The target is a transcription factor, or possibly one domain of it.

Target sequence: MSEKSNLQLRNLVASFKIPVKEKDMLSVESVSRSLNEYGLAKLDTQRGVKFKHSGGICTFLMKRGNSGWTVICTGTNSKRQIEIETEQLLKILHIELEELYIKIQNMTFTARLSDLTEKIDLSLLNIQMKNTRFNKDVFSGLIWRPEGKGKTAIVFSNAKIVIVGVKSFEEATHFLYNLKKEVRKILL

Starting minibinder sequence: MTKLEKYILEIIREGLPNVREDYVDEVAEQDGEEATDEQKEEYGESFFNHVAKDNLKIILEVYAEA

Predicted starting complex, target first:
């Protein structure tokens, strides 16, 4: 019966670096060709390659530098899956790493306010809560952004919520708690 | 792109600016020099476009249930 049981992680955005000596750095075109044997790869920018393994879940965005790659991975809710698909990527590139440090850049959660109510009058919330935006003619979700930018909740009338812009489960739990606190003030 | 999708993408763009900035800084740091303004914009837009697609999909799924 904790806030943790109401949160469902839906997506991770993670980053890591692949160090490569400058003399061993391949062109983005060469890397893209090699990756296309194992999935779908295409040039994204002058220094970028976008890649997804055949049958894979993760999408990798790789930026070439002078001393290696900076990589973003997204498309899964599993850190273990990121590790698995990254190991496969490294094998394709013939790169050995002693240690892979994965940094979590963003987490996207779904949650519910159903412990407060099953239905929500979003127009009422928009009038009485601070830091909300609600344009029902375009989108049926109320936007709550208490810091003006960054961490955001999208609240629907069936009491479902999407949370974006948090970097940990603990941060998401605290954010949801604060949202419930604000909504409770109005419902009581 | 629909009006709904454009609106949701704007919400996502406003929700992830600190993540975008952190990524751009990490890419620039790899070379030991600051990225140019043009490089920073390129990296940031590539980051947003890559991340926004997955978030848009999730938001549309929840929207369809409401």

All structures and effects described here are computed predictions, evaluated where the two proteins meet, rather than measurements.

The first step applies G15A to the binder's first helix, and predicted affinity rises. Gly15 only grazes the target around Arg145, Gly150 and Thr152, whereas the methyl group of Ala15 rests against target Val164. It probably fills a small hydrophobic gap, and alanine also generally suits a helix better than glycine. The edit joins the parent sequence, the best design so far, against which each new edit is compared.

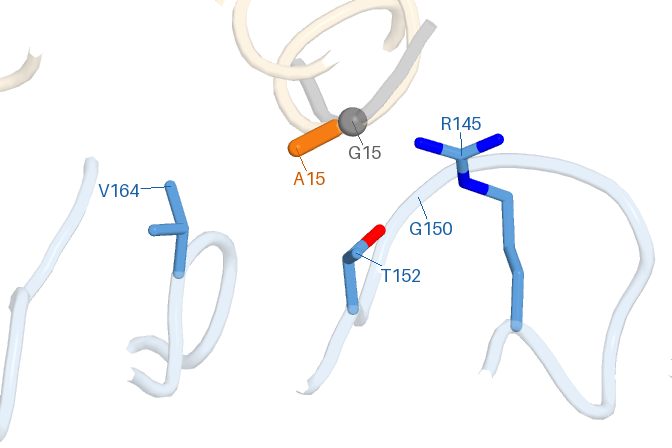
G15A, with the old residue in gray, the new side chain in orange, and target Arg145, Gly150, Thr152 and Val164 in blue. These views use one predicted model apiece and draw its polar contacts as dashes; some don't hold up in repeat predictions, and the text doesn't count them.

Next, E65R, near the end of the binder's second helix, is predicted to be neutral. Glu65 forms a salt bridge with target Lys160 and a backbone hydrogen bond to target Asn158. Arginine keeps only the backbone bond, so the salt bridge appears to contribute little, as is common for charge pairs exposed to water. The parent sequence keeps Glu65.

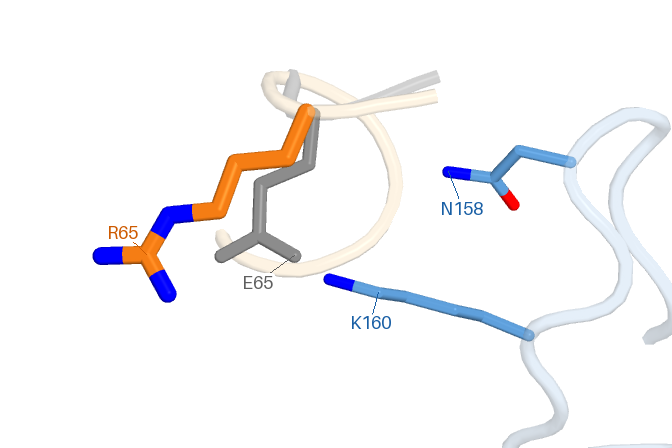
E65R beside target Asn158 and Lys160.

S46A, in the second helix, leaves predicted affinity about the same. The hydroxyl of Ser46 hydrogen-bonds to target Asp44 and Lys63, while alanine merely brushes target Leu61. Either those bonds are worth little, or changes elsewhere offset their loss, such as new hydrogen bonds from binder Glu26 to target Ser15 and Gln105. Serine stays.

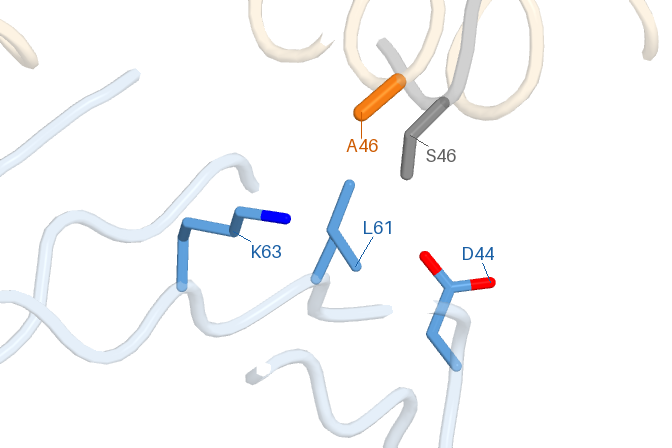
S46A with target Asp44, Leu61 and Lys63.

One helical turn earlier, Y43H is predicted to be harmless, with no clear gain. Tyr43 hydrogen-bonds to target Arg47. Histidine instead lies against that arginine and hydrogen-bonds to target Lys63. One polar aromatic ring seems able to stand in for another here, but the edit is not carried forward.

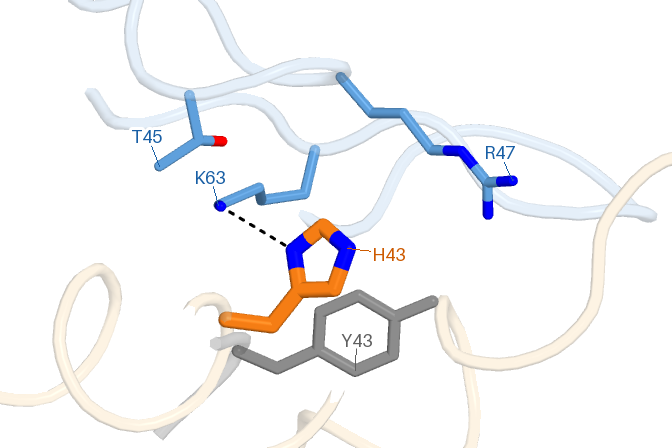
Y43H among target Thr45, Arg47 and Lys63.

The neighboring edit E42D is predicted to stabilize the complex. Glu42 makes only glancing contact with target Thr45 and Gln46 in the parent sequence, but Asp42 hydrogen-bonds to the threonine and packs against the glutamine. Aspartate has the same charge on a shorter, less flexible side chain, which plausibly places the carboxylate better. The gain comes despite losses elsewhere, including the salt bridge from binder Asp22 to target Lys167. The parent sequence now carries G15A and E42D.

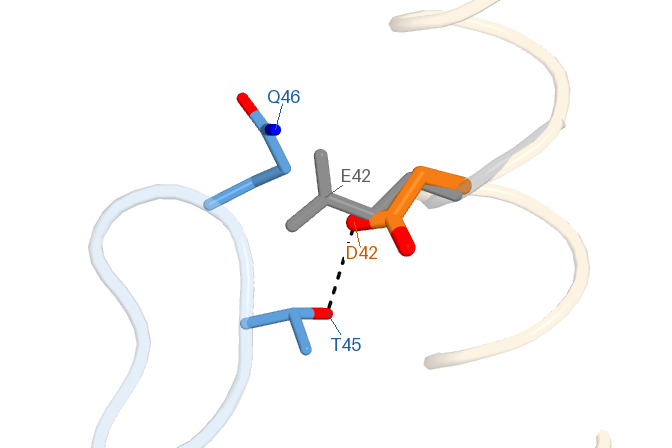
E42D next to target Thr45 and Gln46.

With Y23F, in the first helix, predicted affinity falls. Tyr23 lies against target Thr70 and Ile72, and phenylalanine retains only the Ile72 contact. The two side chains differ by a hydroxyl, so that polar tip probably helps the ring fit a strand surface that is itself partly polar. Tyr23 is retained.

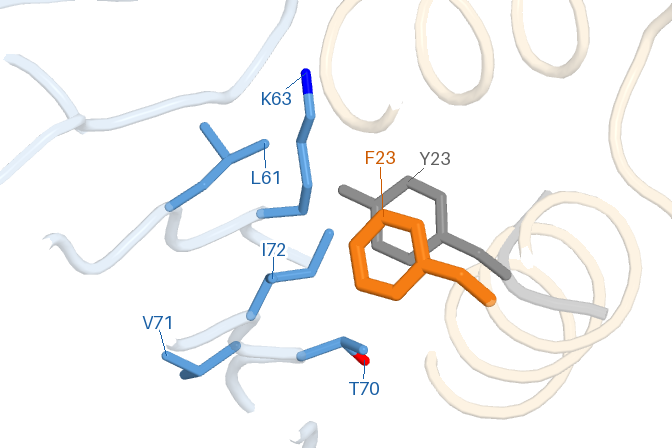
Y23F with target Leu61, Lys63, Thr70 and Ile72.

Q39L, in the second helix, is predicted to be strongly deleterious. Gln39 hardly reaches target Gln46, and leucine comes only into light contact with target Arg47, so direct contacts do not explain the size of the effect. It may be indirect: nearby, binder Asp42 loses its hold on target Thr45 and Gln46, and binder Tyr43 also parts from that glutamine. The edit is dropped.

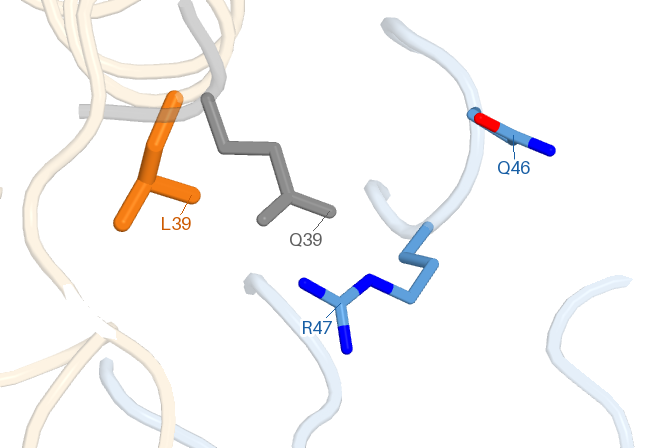
Q39L near target Gln46 and Arg47.

The next step, H50A, is predicted to destabilize the complex. From the middle of the second helix, His50 covers target Thr59, Phe60, Leu61 and Ile72 and hydrogen-bonds to the target backbone at Thr59 and Leu61. Alanine still touches Leu61 and Ile72, but a methyl group supplies neither the ring's breadth nor its hydrogen bonds. That likely accounts for the loss, although binder Asp42's contacts disappear as well. The parent sequence keeps His50.

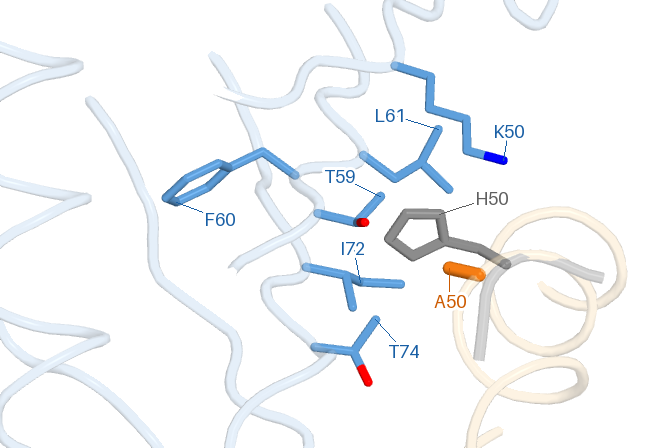
H50A facing target Thr59, Phe60, Leu61 and Ile72.

Back at binder position 46, S46D is predicted to be harmful. Aspartate replaces serine's hydrogen bonds to target Asp44 and Lys63 with a salt bridge to the lysine, while binder Asp42 and Tyr43 lose contact with target Gln46. Since alanine is tolerated here, the missing hydroxyl is an unlikely cause. Added bulk, or a negative charge close to target Asp44, fits better. Ser46 remains.

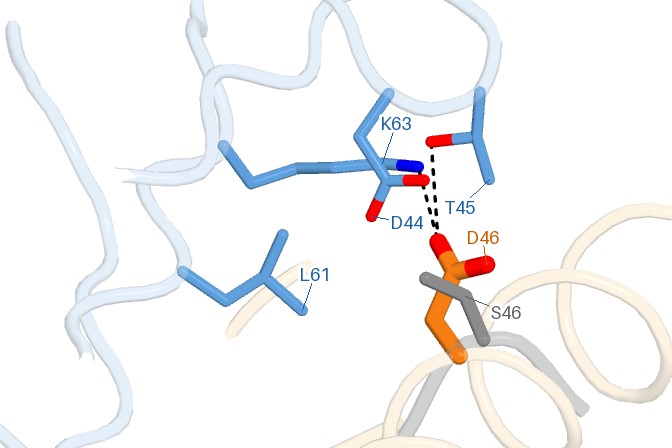
S46D with target Asp44, Thr45, Leu61 and Lys63.

Y43Q lowers predicted affinity. In the current parent sequence, Tyr43 leans on target Gln46 and hydrogen-bonds to target Arg47. Glutamine only skims target Arg47 and Lys63, and the adjacent binder Asp42 loses its contacts. Together with the neutral histidine edit, made before E42D, this suggests that the target loop favors a ring over a flexible polar chain. Tyrosine stays.

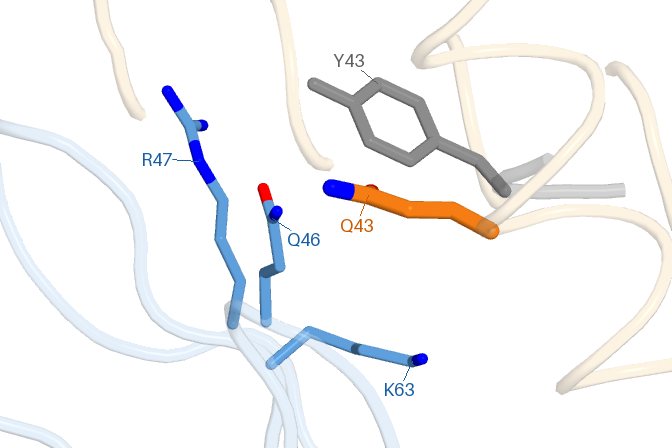
Y43Q beside target Gln46, Arg47 and Lys63.

After E10Y, in the first helix, predicted affinity falls sharply. Glu10 has no lasting contact with the target, and tyrosine scarcely reaches target Arg133. One turn along, however, binder Glu14 loses its salt bridges to target Arg133 and Arg145. The bulky ring may disturb that charged cluster, or the lost negative charge may matter beside these arginines. The edit is discarded.

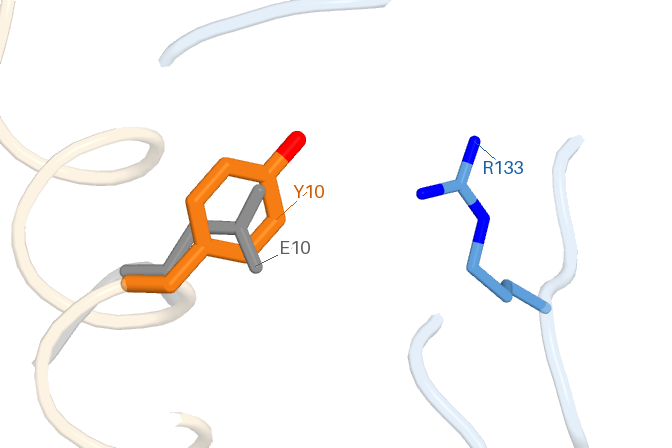
E10Y near target Arg133.

Q30H, at the end of the first helix, is predicted to be deleterious. Gln30 sits against target Gly65 and hydrogen-bonds to target Thr70. Histidine gives up both and bonds to target Asn66 through its own backbone, while binder Asp42's contacts are again lost. The slender amide probably reaches Thr70 in a way the ring cannot. The parent sequence is unchanged.

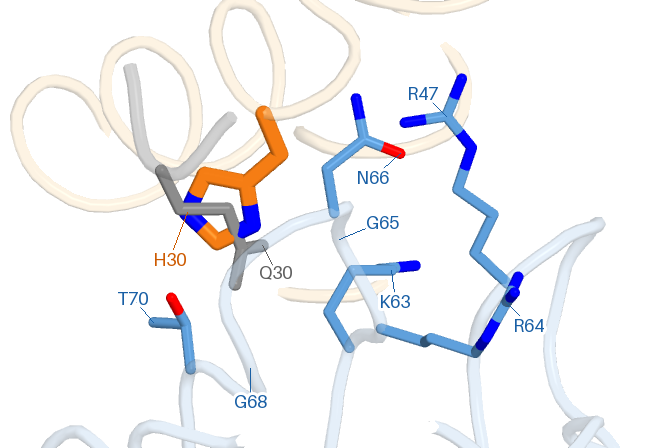
Q30H with target Gly65, Asn66, Gly68 and Thr70.

S46R is predicted to destabilize the complex severely. Arginine rests on target Thr45 but makes neither of serine's hydrogen bonds to target Asp44 and Lys63, and binder Asp42 loses its own bond to that threonine. The long side chain may crowd its neighbors and bring positive charge too close to the lysine. With alanine tolerated and both charged replacements harmful, position 46 seems to need a small, uncharged residue. Serine is kept.

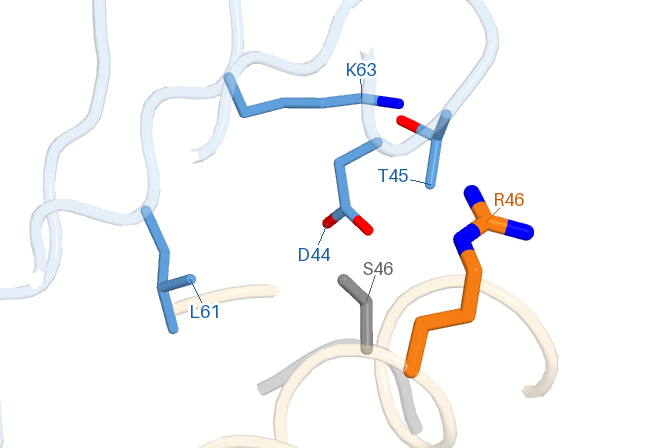
S46R among target Asp44, Thr45, Leu61 and Lys63.

In the first helix, the charge reversal E26R is predicted to be harmful. Glu26 makes only faint contact with target Lys17 and Thr70, whereas arginine hydrogen-bonds to target Ser15 and lies along Lys17. New contacts need not be favorable, and this one pairs two positive side chains. Binder Val27 and Gln30 also lose their packing on target Lys63 and Gly65, respectively, which may add to the cost. Glu26 stays.

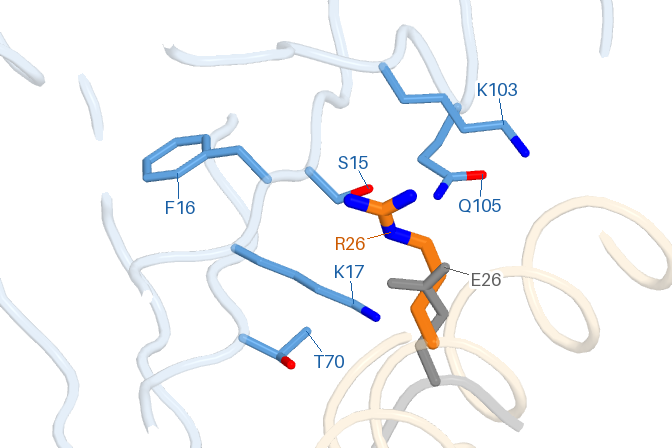
E26R with target Ser15, Lys17, Thr70 and Lys103.

I11H, also in the first helix, brings a large fall in predicted affinity. Ile11 nestles into a hydrophobic patch formed by target Phe139, Ile143 and Ile154. Histidine keeps the Ile143 contact and a backbone hydrogen bond to target Arg145, adds a side-chain bond to that arginine, and touches target Arg133. However, it leaves Phe139 and Ile154, and binder Glu14 loses its salt bridge to target Arg133. The polar gains apparently cannot repay the lost nonpolar packing, and Ile11 is retained.

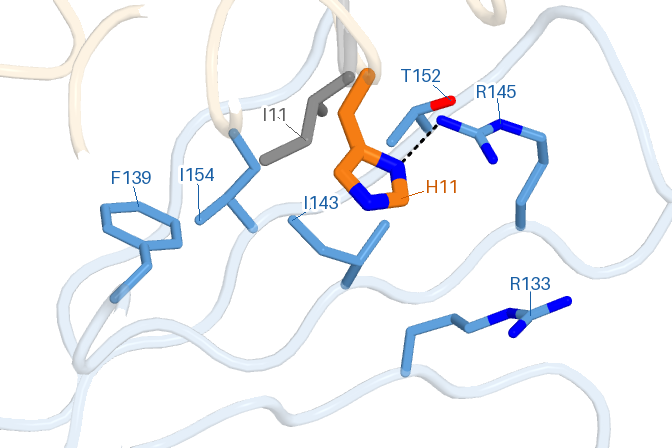
I11H among target Arg133, Phe139, Ile143, Arg145 and Ile154.

E61D, late in the second helix, is predicted to be neutral. Glu61 forms a salt bridge with target Arg10, while the shorter aspartate has no persistent partner, so this bridge appears dispensable. The same shortening is predicted to help at position 42, which shows how much an edit depends on its surroundings. The parent sequence keeps Glu61.

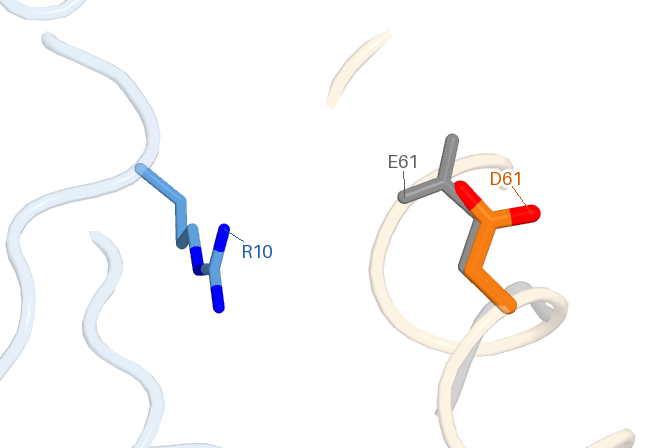
E61D opposite target Arg10.

E65R, now applied to the parent sequence containing Asp42, again leaves predicted affinity essentially unchanged. As before, the salt bridge to target Lys160 goes and the backbone hydrogen bond to target Asn158 remains. The agreement across two backgrounds supports the inference that this charge pair matters little. The edit is not adopted.

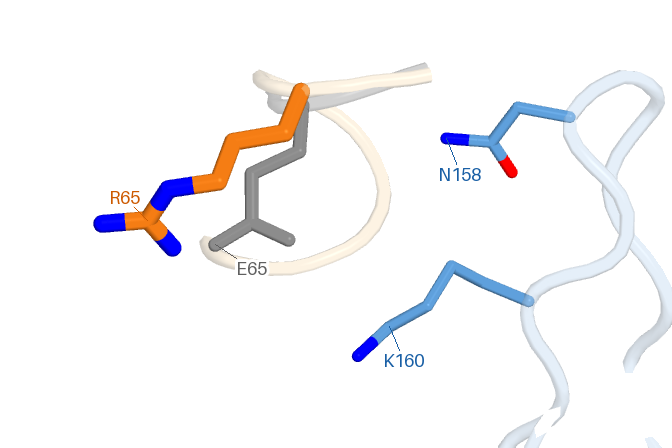
E65R with target Asn158 and Lys160.

The best design overall combines G15A and E42D. Its predicted affinity is far higher than that of the starting design, and its interface is modelled with confidence.

Final sequence: MTKLEKYILEIIREALPNVREDYVDEVAEQDGEEATDEQKEDYGESFFNHVAKDNLKIILEVYAEA

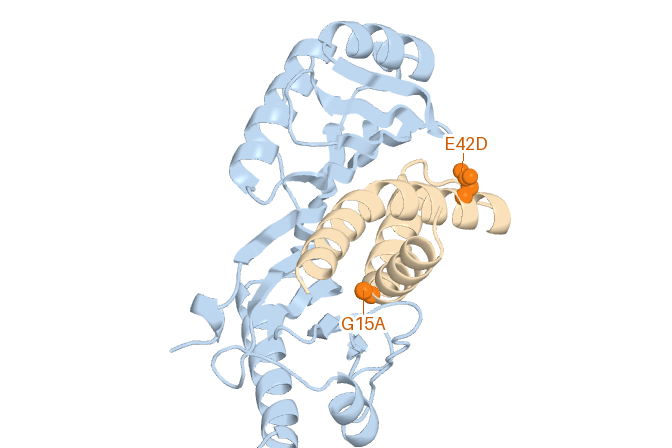
The whole final complex, with the target in pale blue, the binder in pale orange, and the side chains from G15A and E42D as orange spheres.

For the binder's first helix, the predictions favor a hydrophobic side chain at position 11 against target Phe139, Ile143 and Ile154, and alanine at 15 against target Val164. They also favor tyrosine at 23 and glutamine at 30, both reaching target Thr70. Binder Glu14 is not edited, but its salt bridges to target Arg133 and Arg145 look worth preserving, since their disruption accompanies large predicted losses.

In the second helix, the predictions favor a short acidic side chain at 42 for target Thr45 and Gln46, a polar aromatic ring at 43, a small uncharged residue at 46, and histidine at 50 against the target strand from Thr59 to Leu61. The salt bridges from binder positions 61 and 65 each appear expendable.

The changes to avoid are a polar ring at binder position 11, bulk or charge at 46, and arginine at 26 beside target Lys17. Positions with little direct contact also call for care: tyrosine at 10 and leucine at 39 are both predicted to be very harmful, possibly because they unsettle neighbors that do engage the target.